Mutations in an antibody Fv designed against a Roadblock/LC7 protein

The target was a Roadblock/LC7 domain-containing protein from a Myxococcales bacterium, and the sequence used may represent only one domain. The site took in the N-terminus, several strands and their connecting loops, and the last helix with the tail that follows it.

Target sequence: MSLDSTLAEFMSAGSGILGVALMDGDGIPIAETTQPEAGALLPEGEMSTLAVEFERVLGEADKAADAVVGGPLRETQIFMARFSLFFTRVADGLTLVVALEPNGNLGKARYLIRRKILDIREEIEVPQQLIAD

The binder was an antibody Fv with a heavy chain (HC) and a light chain (LC), each numbered sequentially along the sequence shown. Binder residues carry an HC or LC label here, and unlabelled residues belong to the target.

Starting design: VH: QVQLQQPGSELVRPGASVKLSCKASGYTSTSRLFHWVKQRPGQGLEWIGNIFEDFKYTNYNEKFKRKATLTVDTSSNTAYMELSSLTSEDSAVYFCTVNPIDYWGQGTSVTVSS VL: DVVMTQTPLSLPVSLGDQASISCRSSQSRLDAFGEYNLHWYLQKPGQSPKLLIYKVSNRASGVPDRFSGSGSGTDFTLKISRVEAEDLGVYFCSQGTFSSVTFGGGTKLEIK

A model of the two together, with the target as the first chain:
């Protein structure tokens, strides 16, 4: 299963999900997918503008977390008037970003995020010898 | 079981390029992160970089950015590393591995000889 | 940016001895799930490295229970409770992220 198909499954399973992206430690999108109608709510119908703009915010939040010895950020949720953003760390240097419409099902979105993160982490961080058997 | 197949050796001339292959088999995973690692005789391991099979997204150790180029052919499940402008300092064993660097190929011994 | 320092560089032992190898990082790399992506490998002469321990303390498949890993923060340790001849070789630690991996310099476990 490719990352594109994984993100597509995420989009098809979730209600009210406008878009999803996977970004590296510099906020550069590795993969992204948006709903065709996302252009009405997302800037230029893209996740990349969101990732770049909020990377700075997440960077400051990480500094604050470090200053209080809280460890790296795990999740950050930002609720805005036109849409909400969910940032979830998948692995060190890799973050999943989900854009949700304001009346989207928050509980289902969080469940889907947790499920997909586990799948991705198994492919990235678990030794392949343990998986292949 | 997981297997990473690499050619045993390559003899190349200074100034030339060589393209090393790493064919993966036995995976049940659909996403792969291939890493390349250099080991000169009697020395430690140096991470060269990686390539994420999806989108062919790459990361390089700064030391190797102008030396190595990583590619992948998803249809044949084969990762490639091209080393350019070869010198005697490039003579080494080059390993491929997959994330999280838990299974290693047997390595390709590259000898740069005039 | 992260530097991994292994000590000792050479560890002479007698068979049956306990052995301890240290790996230190220049900064703590705790991930968002409270784990360190620190791994240990053994490379026997003429062979590829093989994974022994992943994420500090988890033994890879087929690794005997005489191998154990521990540590946190910047200090990590691999222990061998009773060294056997098959354990001889060079041990490496590694730590990294999705986009950057660093290896320690290695520790040669050899007979006195």
């Amino acid at each position: 299963m490719s990352l594109d198909s994984t993100l597509a499954e995420f989009m098809s399973a979730g209600s009210g999900i406008l878009g999803v992206a996977l970004m590296d430690g510099d906020g550069i999108p590795i993969a992204e997918t948006t709903q065709p109608e996302a252009g009405a709510l997302l800037p230029e119908g893209e996740m990349s503008t969101l990732a770049v703009e909020f990377e700075r915010v997440l960077g400051e939040a990480d500094k604050a977390a470090d200053a209080v010895v809280g460890g790296p950020l795990r999740e950050t949720q930002i609720f805005m008037a036109r849409f909400s953003l969910f940032f979830t760390r998948v692995a060190d240097g890799l973050t999943l970003v989900v854009a949700l419409e304001p009346n989207g099902n928050l509980g289902k979105a969080r469940y889907l995020i947790r499920r997909k993160i586990l799948d991705i982490r198994e492919e990235i961080e678990v030794p392949q010898q343990l998986i292949a058997d | 079981q997981v297997q990473l197949q690499q050619p045993g050796s390559e003899l190349v001339r200074p100034g030339a390029s060589v393209k090393l292959s790493c064919k993966a088999s036995g995976y049940t995973s659909t996403s792969r992160l291939f890493h390349w690692v250099k080991q000169r005789p009697g020395q430690g391991l140096e991470w060269i970089g990686n390539i994420f099979e999806d989108f062919k997204y790459t990361n390089y150790n700064e030391k190797f950015k102008r030396k190595a180029t990583l590619t992948v052919d998803t249809s044949s499940n084969t990762a490639y590393m091209e080393l350019s402008s070869l010198t005697s300092e490039d003579s080494a064993v080059y390993f491929c591995t997959v994330n999280p660097i838990d299974y290693w190929g047997q390595g390709t011994s590259v000898t740069v000889s005039s | 940016d992260v530097v991994m320092t292994q000590t000792p560089l050479s560890l002479p032992v007698s068979l049956g001895d306990q052995a301890s190898i240290s790996c230190r990082s220049s900064q703590s790399r705790l991930d968002a799930f409270g784990e360190y992506n620190l791994h240990w490998y053994l490379q026997k002469p003429g062979q590829s490295p093989k994974l022994l321990i992943y994420k500090v303390s988890n033994r890879a498949s087929g690794v005997p229970d005489r191998f154990s890993g521990s540590g946190s923060g910047t200090d990590f340790t691999l222990k061998i409770s009773r060294v056997e001849a098959e354990d001889l070789g060079v041990y490496f630690c590694s730590q990294g992220t999705f986009s950057s991996v660093t290896f320690g310099g290695g520790t040669k476990l050899e007979i006195k």

All structures and outcomes came from computation, and none was measured in an experiment. A script chose the mutations, applying each set to the best design so far.

With HC G26Q + LC F98G, binding was expected to stay level with the starting design. LC Phe98, in CDR-L3, had packed against Ile30 and Leu94 and shared a backbone hydrogen bond with Asp92, whereas glycine only grazed Asp92. HC position 26 had little contact either way. New interactions may have offset the missing ring: HC Phe52 reached Leu94, and LC Asp31 formed a salt bridge with Arg121. Neither mutation was kept.

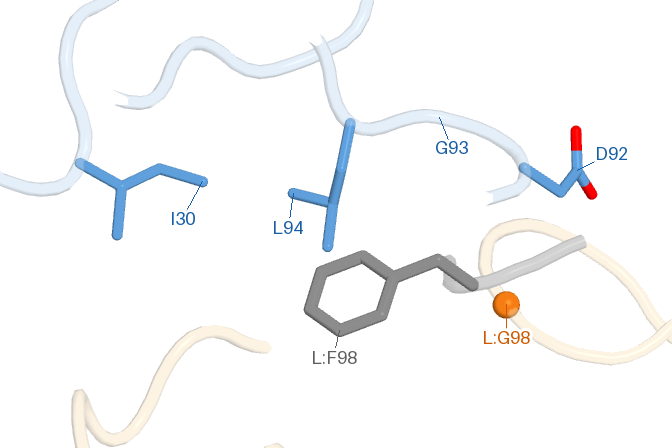
LC F98G beside Ile30, Asp92, Gly93 and Leu94, with the old side chain in gray, the new one in orange and target residues in blue. Throughout, dashed lines are the polar contacts of just the one model drawn; the text counts only contacts that most of the models share.

The design with HC F55D + HC Y103N was predicted to be a far weaker binder than the start, and it could not be placed reliably on the target. HC Phe55, in CDR-H2, had rested on Leu3, Asp4, Ile30 and Ala31, while HC Tyr103 had lain against Gln129 in the tail. An aspartate would suit that largely nonpolar CDR-H2 patch poorly and could repel Asp4, although the loss of the tyrosine may also have mattered.

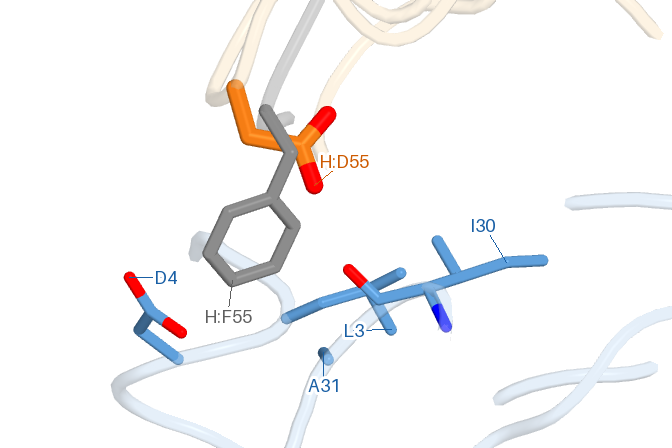
HC F55D laid onto the earlier design's pose, with Leu3, Asp4, Ile30 and Ala31.

HC G26S + HC Y27F seemed inconsequential for predicted binding and was not retained. In CDR-H1, HC Tyr27 had packed against Gln128, but neither the phenylalanine nor the neighbouring serine held a lasting contact. The backbone bond from LC Phe98 to Asp92 also disappeared. This edge of the interface apparently contributed little.

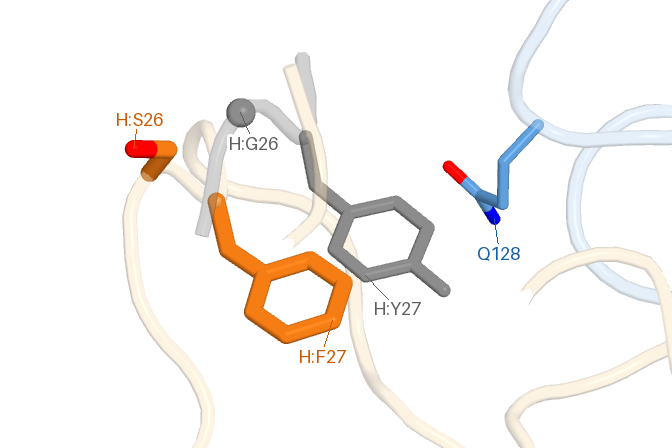
HC G26S + HC Y27F near Gln128.

Next came HC S31R + LC D31S, with no net effect on computed binding. HC Ser31 had hydrogen-bonded to Glu123 and the Met1 backbone, and arginine found no stable partner. In CDR-L1, replacing LC Asp31 removed a negative charge near Glu125 and left a serine just brushing Pro72. Relief of that repulsion may have balanced the lost bonds. The starting design remained the reference.

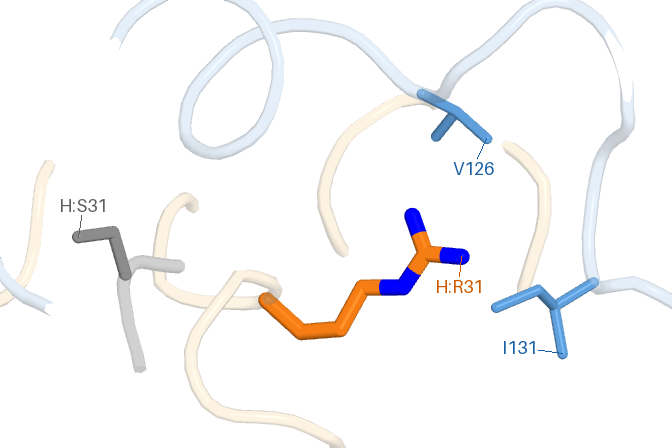
HC S31R with Val126 and Ile131, the old binder laid onto the new pose.

The design carrying HC N99L + LC V56A outperformed the start in predicted binding. HC Asn99, in CDR-H3, had packed on Ile124 and bonded to its backbone, while leucine made only a glancing contact there. LC position 56 had no persistent contact before or after. Elsewhere, LC Asn37 gained a hydrogen bond to Asp92 and LC Asp31 no longer sat close to Glu125, though HC Asp54 lost its bond to the Leu3 backbone. The mutated residues' own contacts did not explain the gain, which may have been indirect. This became the best design so far, and both mutations were carried forward.

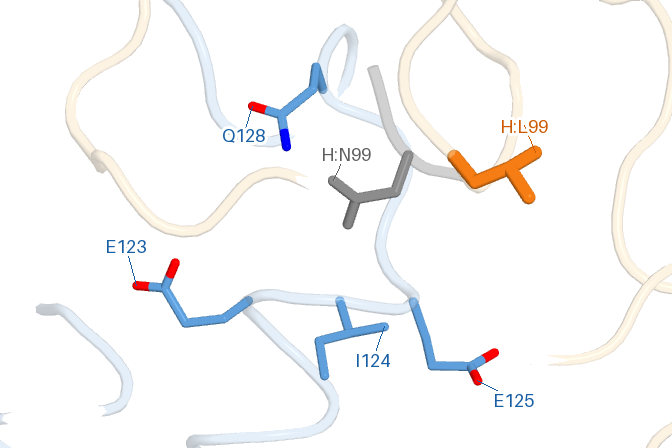
HC N99L beside Glu123, Ile124, Glu125 and Gln128.

The sequence containing HC L99M + LC F33E was predicted to bind more loosely than the best design so far. Methionine restored packing on Ile124. In CDR-L1, however, LC Phe33 had lain against Arg74, Arg89, Val90, Ile117 and Arg121, and glutamate exchanged all of this for a salt bridge with Arg74. LC Glu35 also lost its salt bridge to Arg121. Arginines offer flat faces and long aliphatic stems as well as charge, so an aromatic ring plausibly suited this cluster better than a carboxylate.

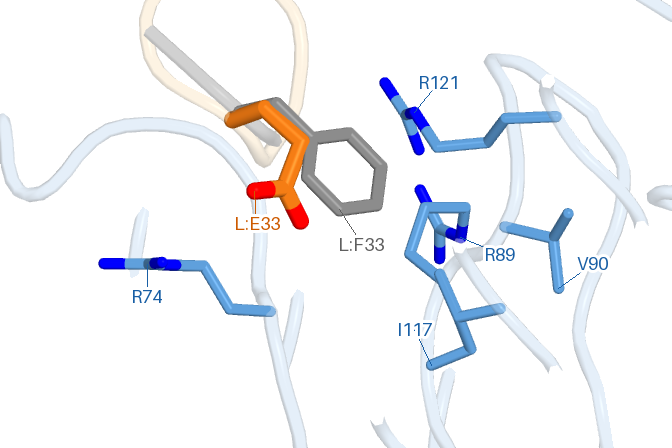
LC F33E among Arg74, Arg89, Val90, Ile117 and Arg121.

Once LC A32Y + LC S61G was introduced, binding was expected to fall sharply relative to the best design so far. No dependable binding mode emerged. LC Ala32 had fitted against Arg74 and Arg89, where tyrosine may have been too bulky. LC Ser61, in CDR-L2, had packed on Gln129 and bonded to it through its own backbone, an arrangement that glycine could have loosened.

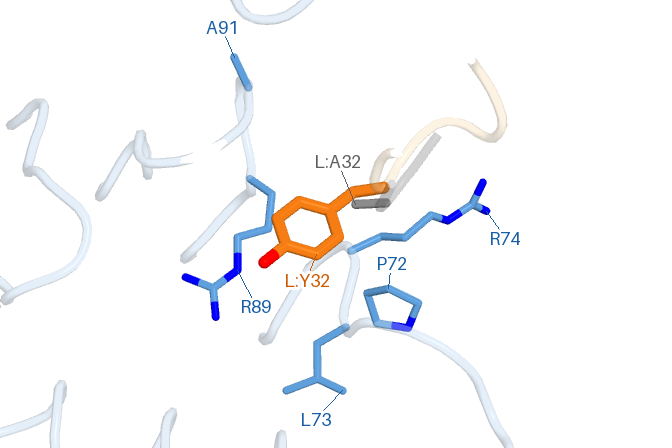
LC A32Y with Pro72, Leu73, Arg74, Arg89 and Ala91.

The design with LC E35K + LC T97A was a weaker predicted binder than the best design so far. LC Glu35 had formed a salt bridge with Arg121, whereas lysine, carrying the same charge as the arginine, made no stable contact. LC Thr97 had packed on Asp92, and alanine only skimmed Ile124 and Glu125. LC Asp31 took over the pairing with Arg121 but came close to Glu125 again. The charge reversal was a plausible cause, although it was not tested alone.

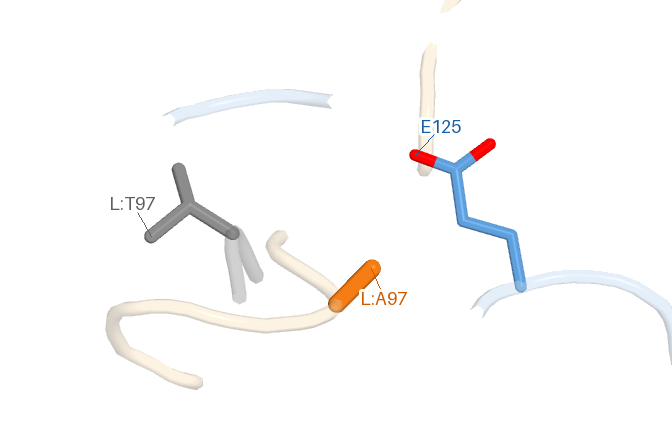
LC T97A near Glu125, the old binder laid onto the new pose.

LC A32R + LC A60L, placed in the best design so far, appeared highly unfavorable to predicted binding and left the position of the Fv uncertain. Arginine would have put a long, positive side chain where LC Ala32 met Arg74 and Arg89. LC Ala60 had been only marginally in contact with Gln129. Together with the tyrosine design, this suggested limited room at LC position 32, though both results involved a second mutation.

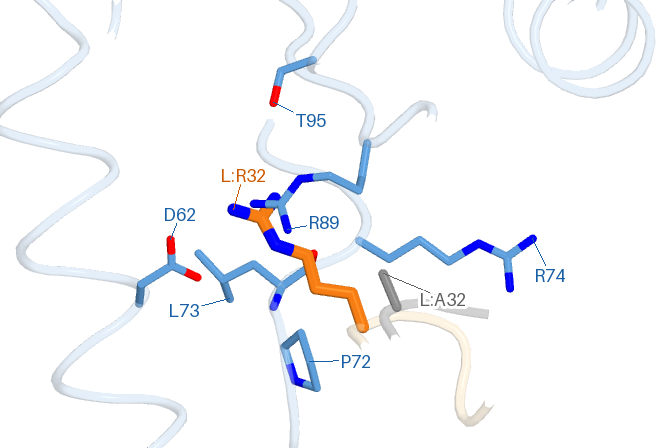
LC A32R laid onto the earlier design's pose, with Pro72, Leu73, Arg74 and Arg89.

The binder was then changed by LC A32S + LC F98Y, and predicted binding was impaired. Serine preserved the alanine's packing and added hydrogen bonds to the Leu73 backbone and, through its own backbone, to Arg74, but LC Phe33 lost contact with Arg74. LC Tyr98 kept the packing on Leu94 while giving up Ile30 and the backbone bond to Asp92. Since an earlier design had tolerated glycine at LC position 98, lost contacts there were an incomplete explanation. An awkwardly placed hydroxyl at either position may have contributed.

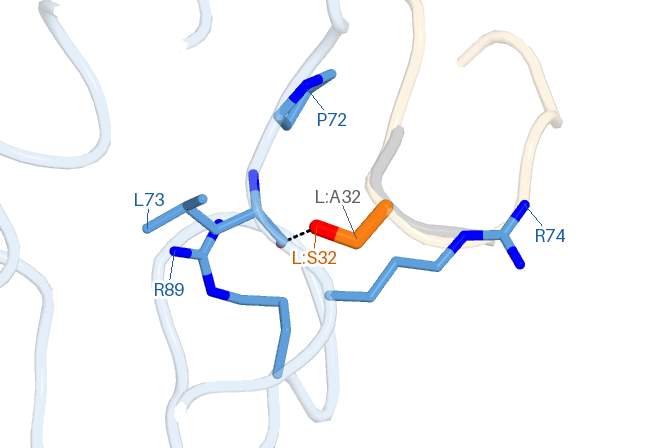
LC A32S beside Pro72, Leu73, Arg74 and Arg89.

Carrying HC D54E + LC S99Q, the Fv was predicted to outperform the best design so far. HC Asp54 had sat near the like-charged Asp4 without a favorable contact. The longer glutamate remained near that charge, but it packed along Ser2, Leu3 and Asp4 and bonded to the backbone of Leu3 and Asp4. The start of a helix exposes backbone NH groups, which suit a carboxylate. In CDR-L3, LC Ser99 had made no lasting contact, while glutamine reached Asp24 and bonded to the Gly25 backbone. Extra reach at either position could have helped, and both mutations were carried forward.

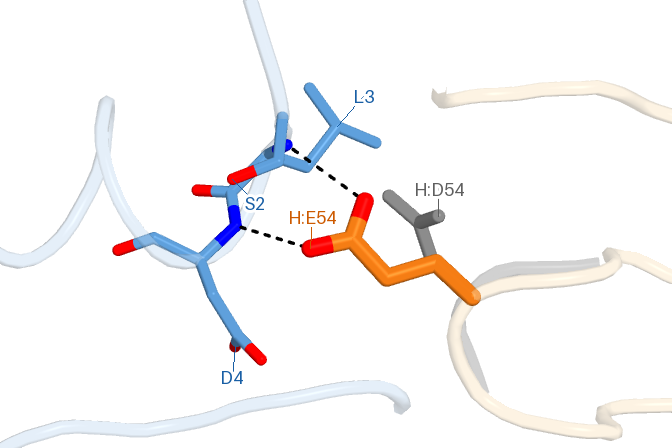
HC D54E alongside Ser2, Leu3 and Asp4.

The sequence containing HC Y57G + LC D31P was predicted to bind far more loosely than the new best design, with no trustworthy placement on the target. HC Tyr57, in CDR-H2, had hydrogen-bonded to Asp24 and packed on Asp24 and Ile30, and glycine had no side chain to do either. Proline removed the charge of LC Asp31 near Glu125, as serine had done in a neutral design, but it could also have distorted CDR-L1.

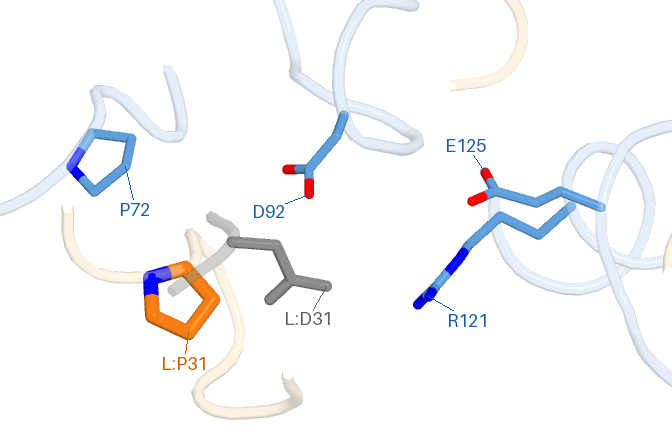
LC D31P with Pro72, Asp92, Arg121 and Glu125.

With HC Y57W + LC F98K, binding was expected to drop steeply from the best design so far, and the modelled complex was unreliable. Tryptophan was larger than HC Tyr57 and lacked the hydroxyl suited to bonding with Asp24. Lysine brought a charge to where LC Phe98 had covered Ile30, Gly93 and Leu94. Given the earlier tolerance of glycine there, burying that charge or disturbing HC position 57 seemed a likelier cause than losing the phenyl ring.

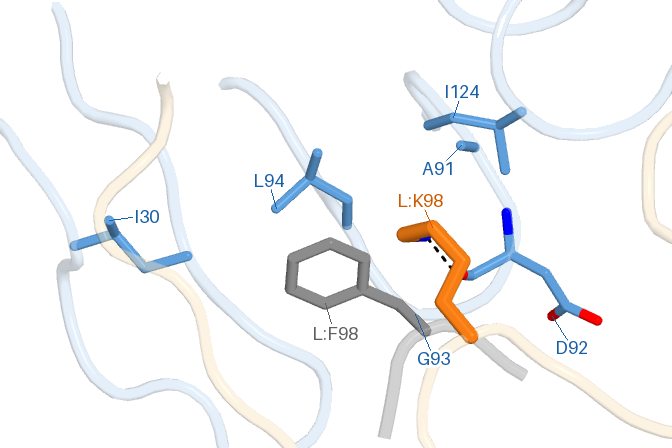
LC F98K with Ile30, Asp92, Gly93, Leu94 and Ile124.

The design with HC S31G + LC Q99F was a much weaker predicted binder than the best design so far. Glycine gave up the bond from HC Ser31 to Glu123, a loss tolerated in the earlier arginine design. LC Phe99 packed on Asp24, Ile30, Gly93 and Leu94 but lacked the glutamine's bond to Gly25. The Fv shifted, and HC Tyr57 lost its packing on Asp24 while HC Pro100 and HC Asp102 lost contacts with the tail. The new ring may have crowded an already occupied patch and displaced its neighbours.

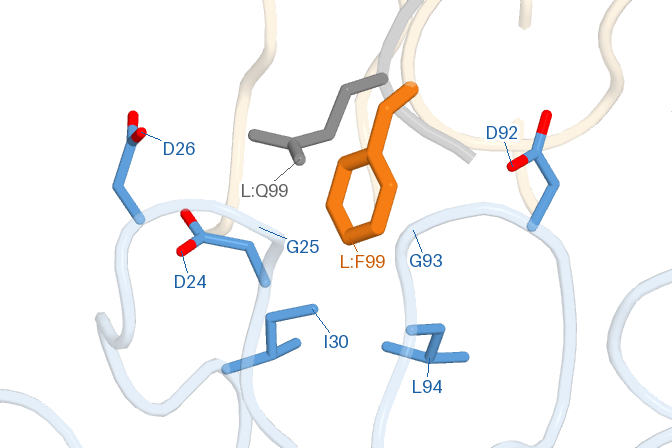
LC Q99F with Asp24, Gly25, Asp26, Ile30, Gly93 and Leu94.

It seemed that LC L30I + LC E35Y, in the best design so far, was strongly unfavorable to predicted binding. Isoleucine packed on Pro72 just as LC Leu30 had. Tyrosine abolished the salt bridge from LC Glu35 to Arg121 and found no stable contact of its own. LC Phe33 also lost Ile117, and HC Pro100 lost Pro127. Both designs that replaced this glutamate fared worse, which suggested that its charge mattered.

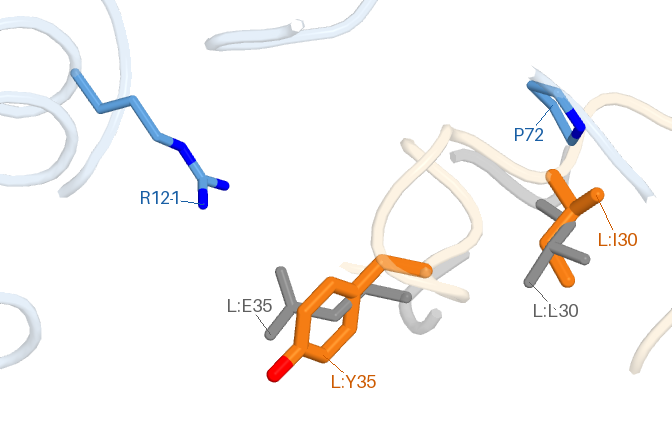
LC L30I + LC E35Y with Pro72 and Arg121.

The binder was changed by HC F52L + LC F33Y, and what followed was an enhancement of predicted binding over the best design so far. HC Leu52, in CDR-H2, packed on Leu3 as phenylalanine had. LC Tyr33 kept the ring's contacts with Arg74, Arg89, Ile117 and Arg121 and added a hydrogen bond to the Arg89 backbone. Unlike glutamate, it offered a polar group without sacrificing the packing. That bond was the most visible gain, although the leucine may also have contributed. Both mutations were kept.

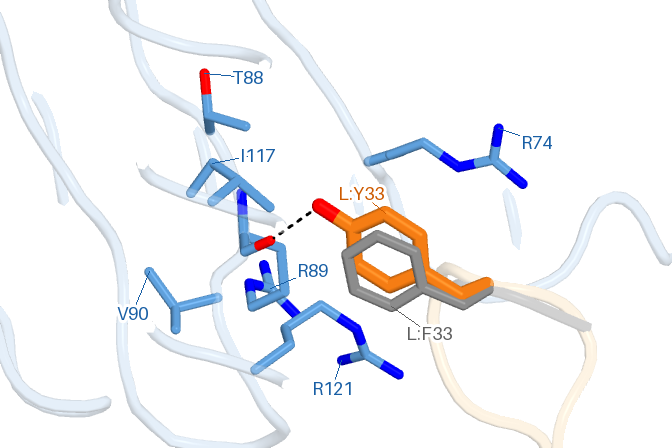
LC F33Y among Arg74, Thr88, Arg89, Val90, Ile117 and Arg121.

This last design was the best overall. It carried HC F52L + HC D54E + HC N99L + LC F33Y + LC V56A + LC S99Q, had a confidently modelled interface, and was predicted to bind far better than the start.

Final design: VH: QVQLQQPGSELVRPGASVKLSCKASGYTSTSRLFHWVKQRPGQGLEWIGNILEEFKYTNYNEKFKRKATLTVDTSSNTAYMELSSLTSEDSAVYFCTVLPIDYWGQGTSVTVSS VL: DVVMTQTPLSLPVSLGDQASISCRSSQSRLDAYGEYNLHWYLQKPGQSPKLLIYKASNRASGVPDRFSGSGSGTDFTLKISRVEAEDLGVYFCSQGTFQSVTFGGGTKLEIK

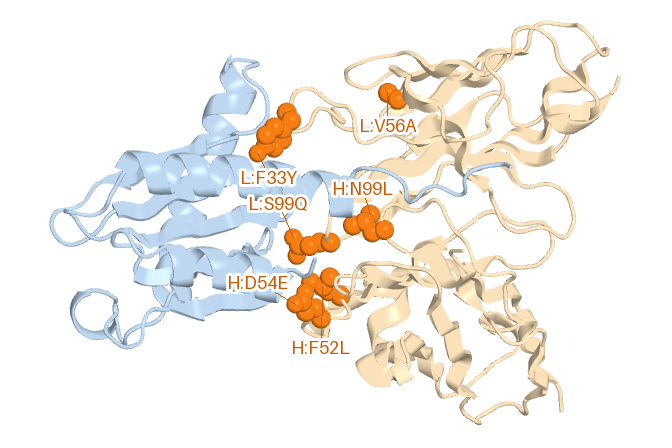
The whole final complex, with the target in pale blue, the binder in pale orange and the side chains that differ from the start as orange spheres.

Overall, the predictions favored an aromatic ring at LC position 33 against Arg74, Arg89, Ile117 and Arg121, with tyrosine also able to bond to the target backbone. Beside it, they favored a small alanine at LC 32 and a glutamate at LC 35 to pair with Arg121. Around Leu3, Asp24 and Ile30, the preferred designs kept HC Phe55 and HC Tyr57, with HC Glu54 and LC Gln99 as longer polar side chains reaching backbone groups. HC Pro100, HC Asp102 and HC Tyr103 held the tail in the final model, while HC positions 26 and 27 appeared more permissive.

Because mutations came in pairs, these preferences were inferences. The predictions argued against bulk at LC 32 or LC 99, charge in place of the rings at HC 55, LC 33 or LC 98, and replacement of HC Tyr57 or LC Glu35. They favored keeping the aromatic packing and adding hydrogen bonds that fitted around it.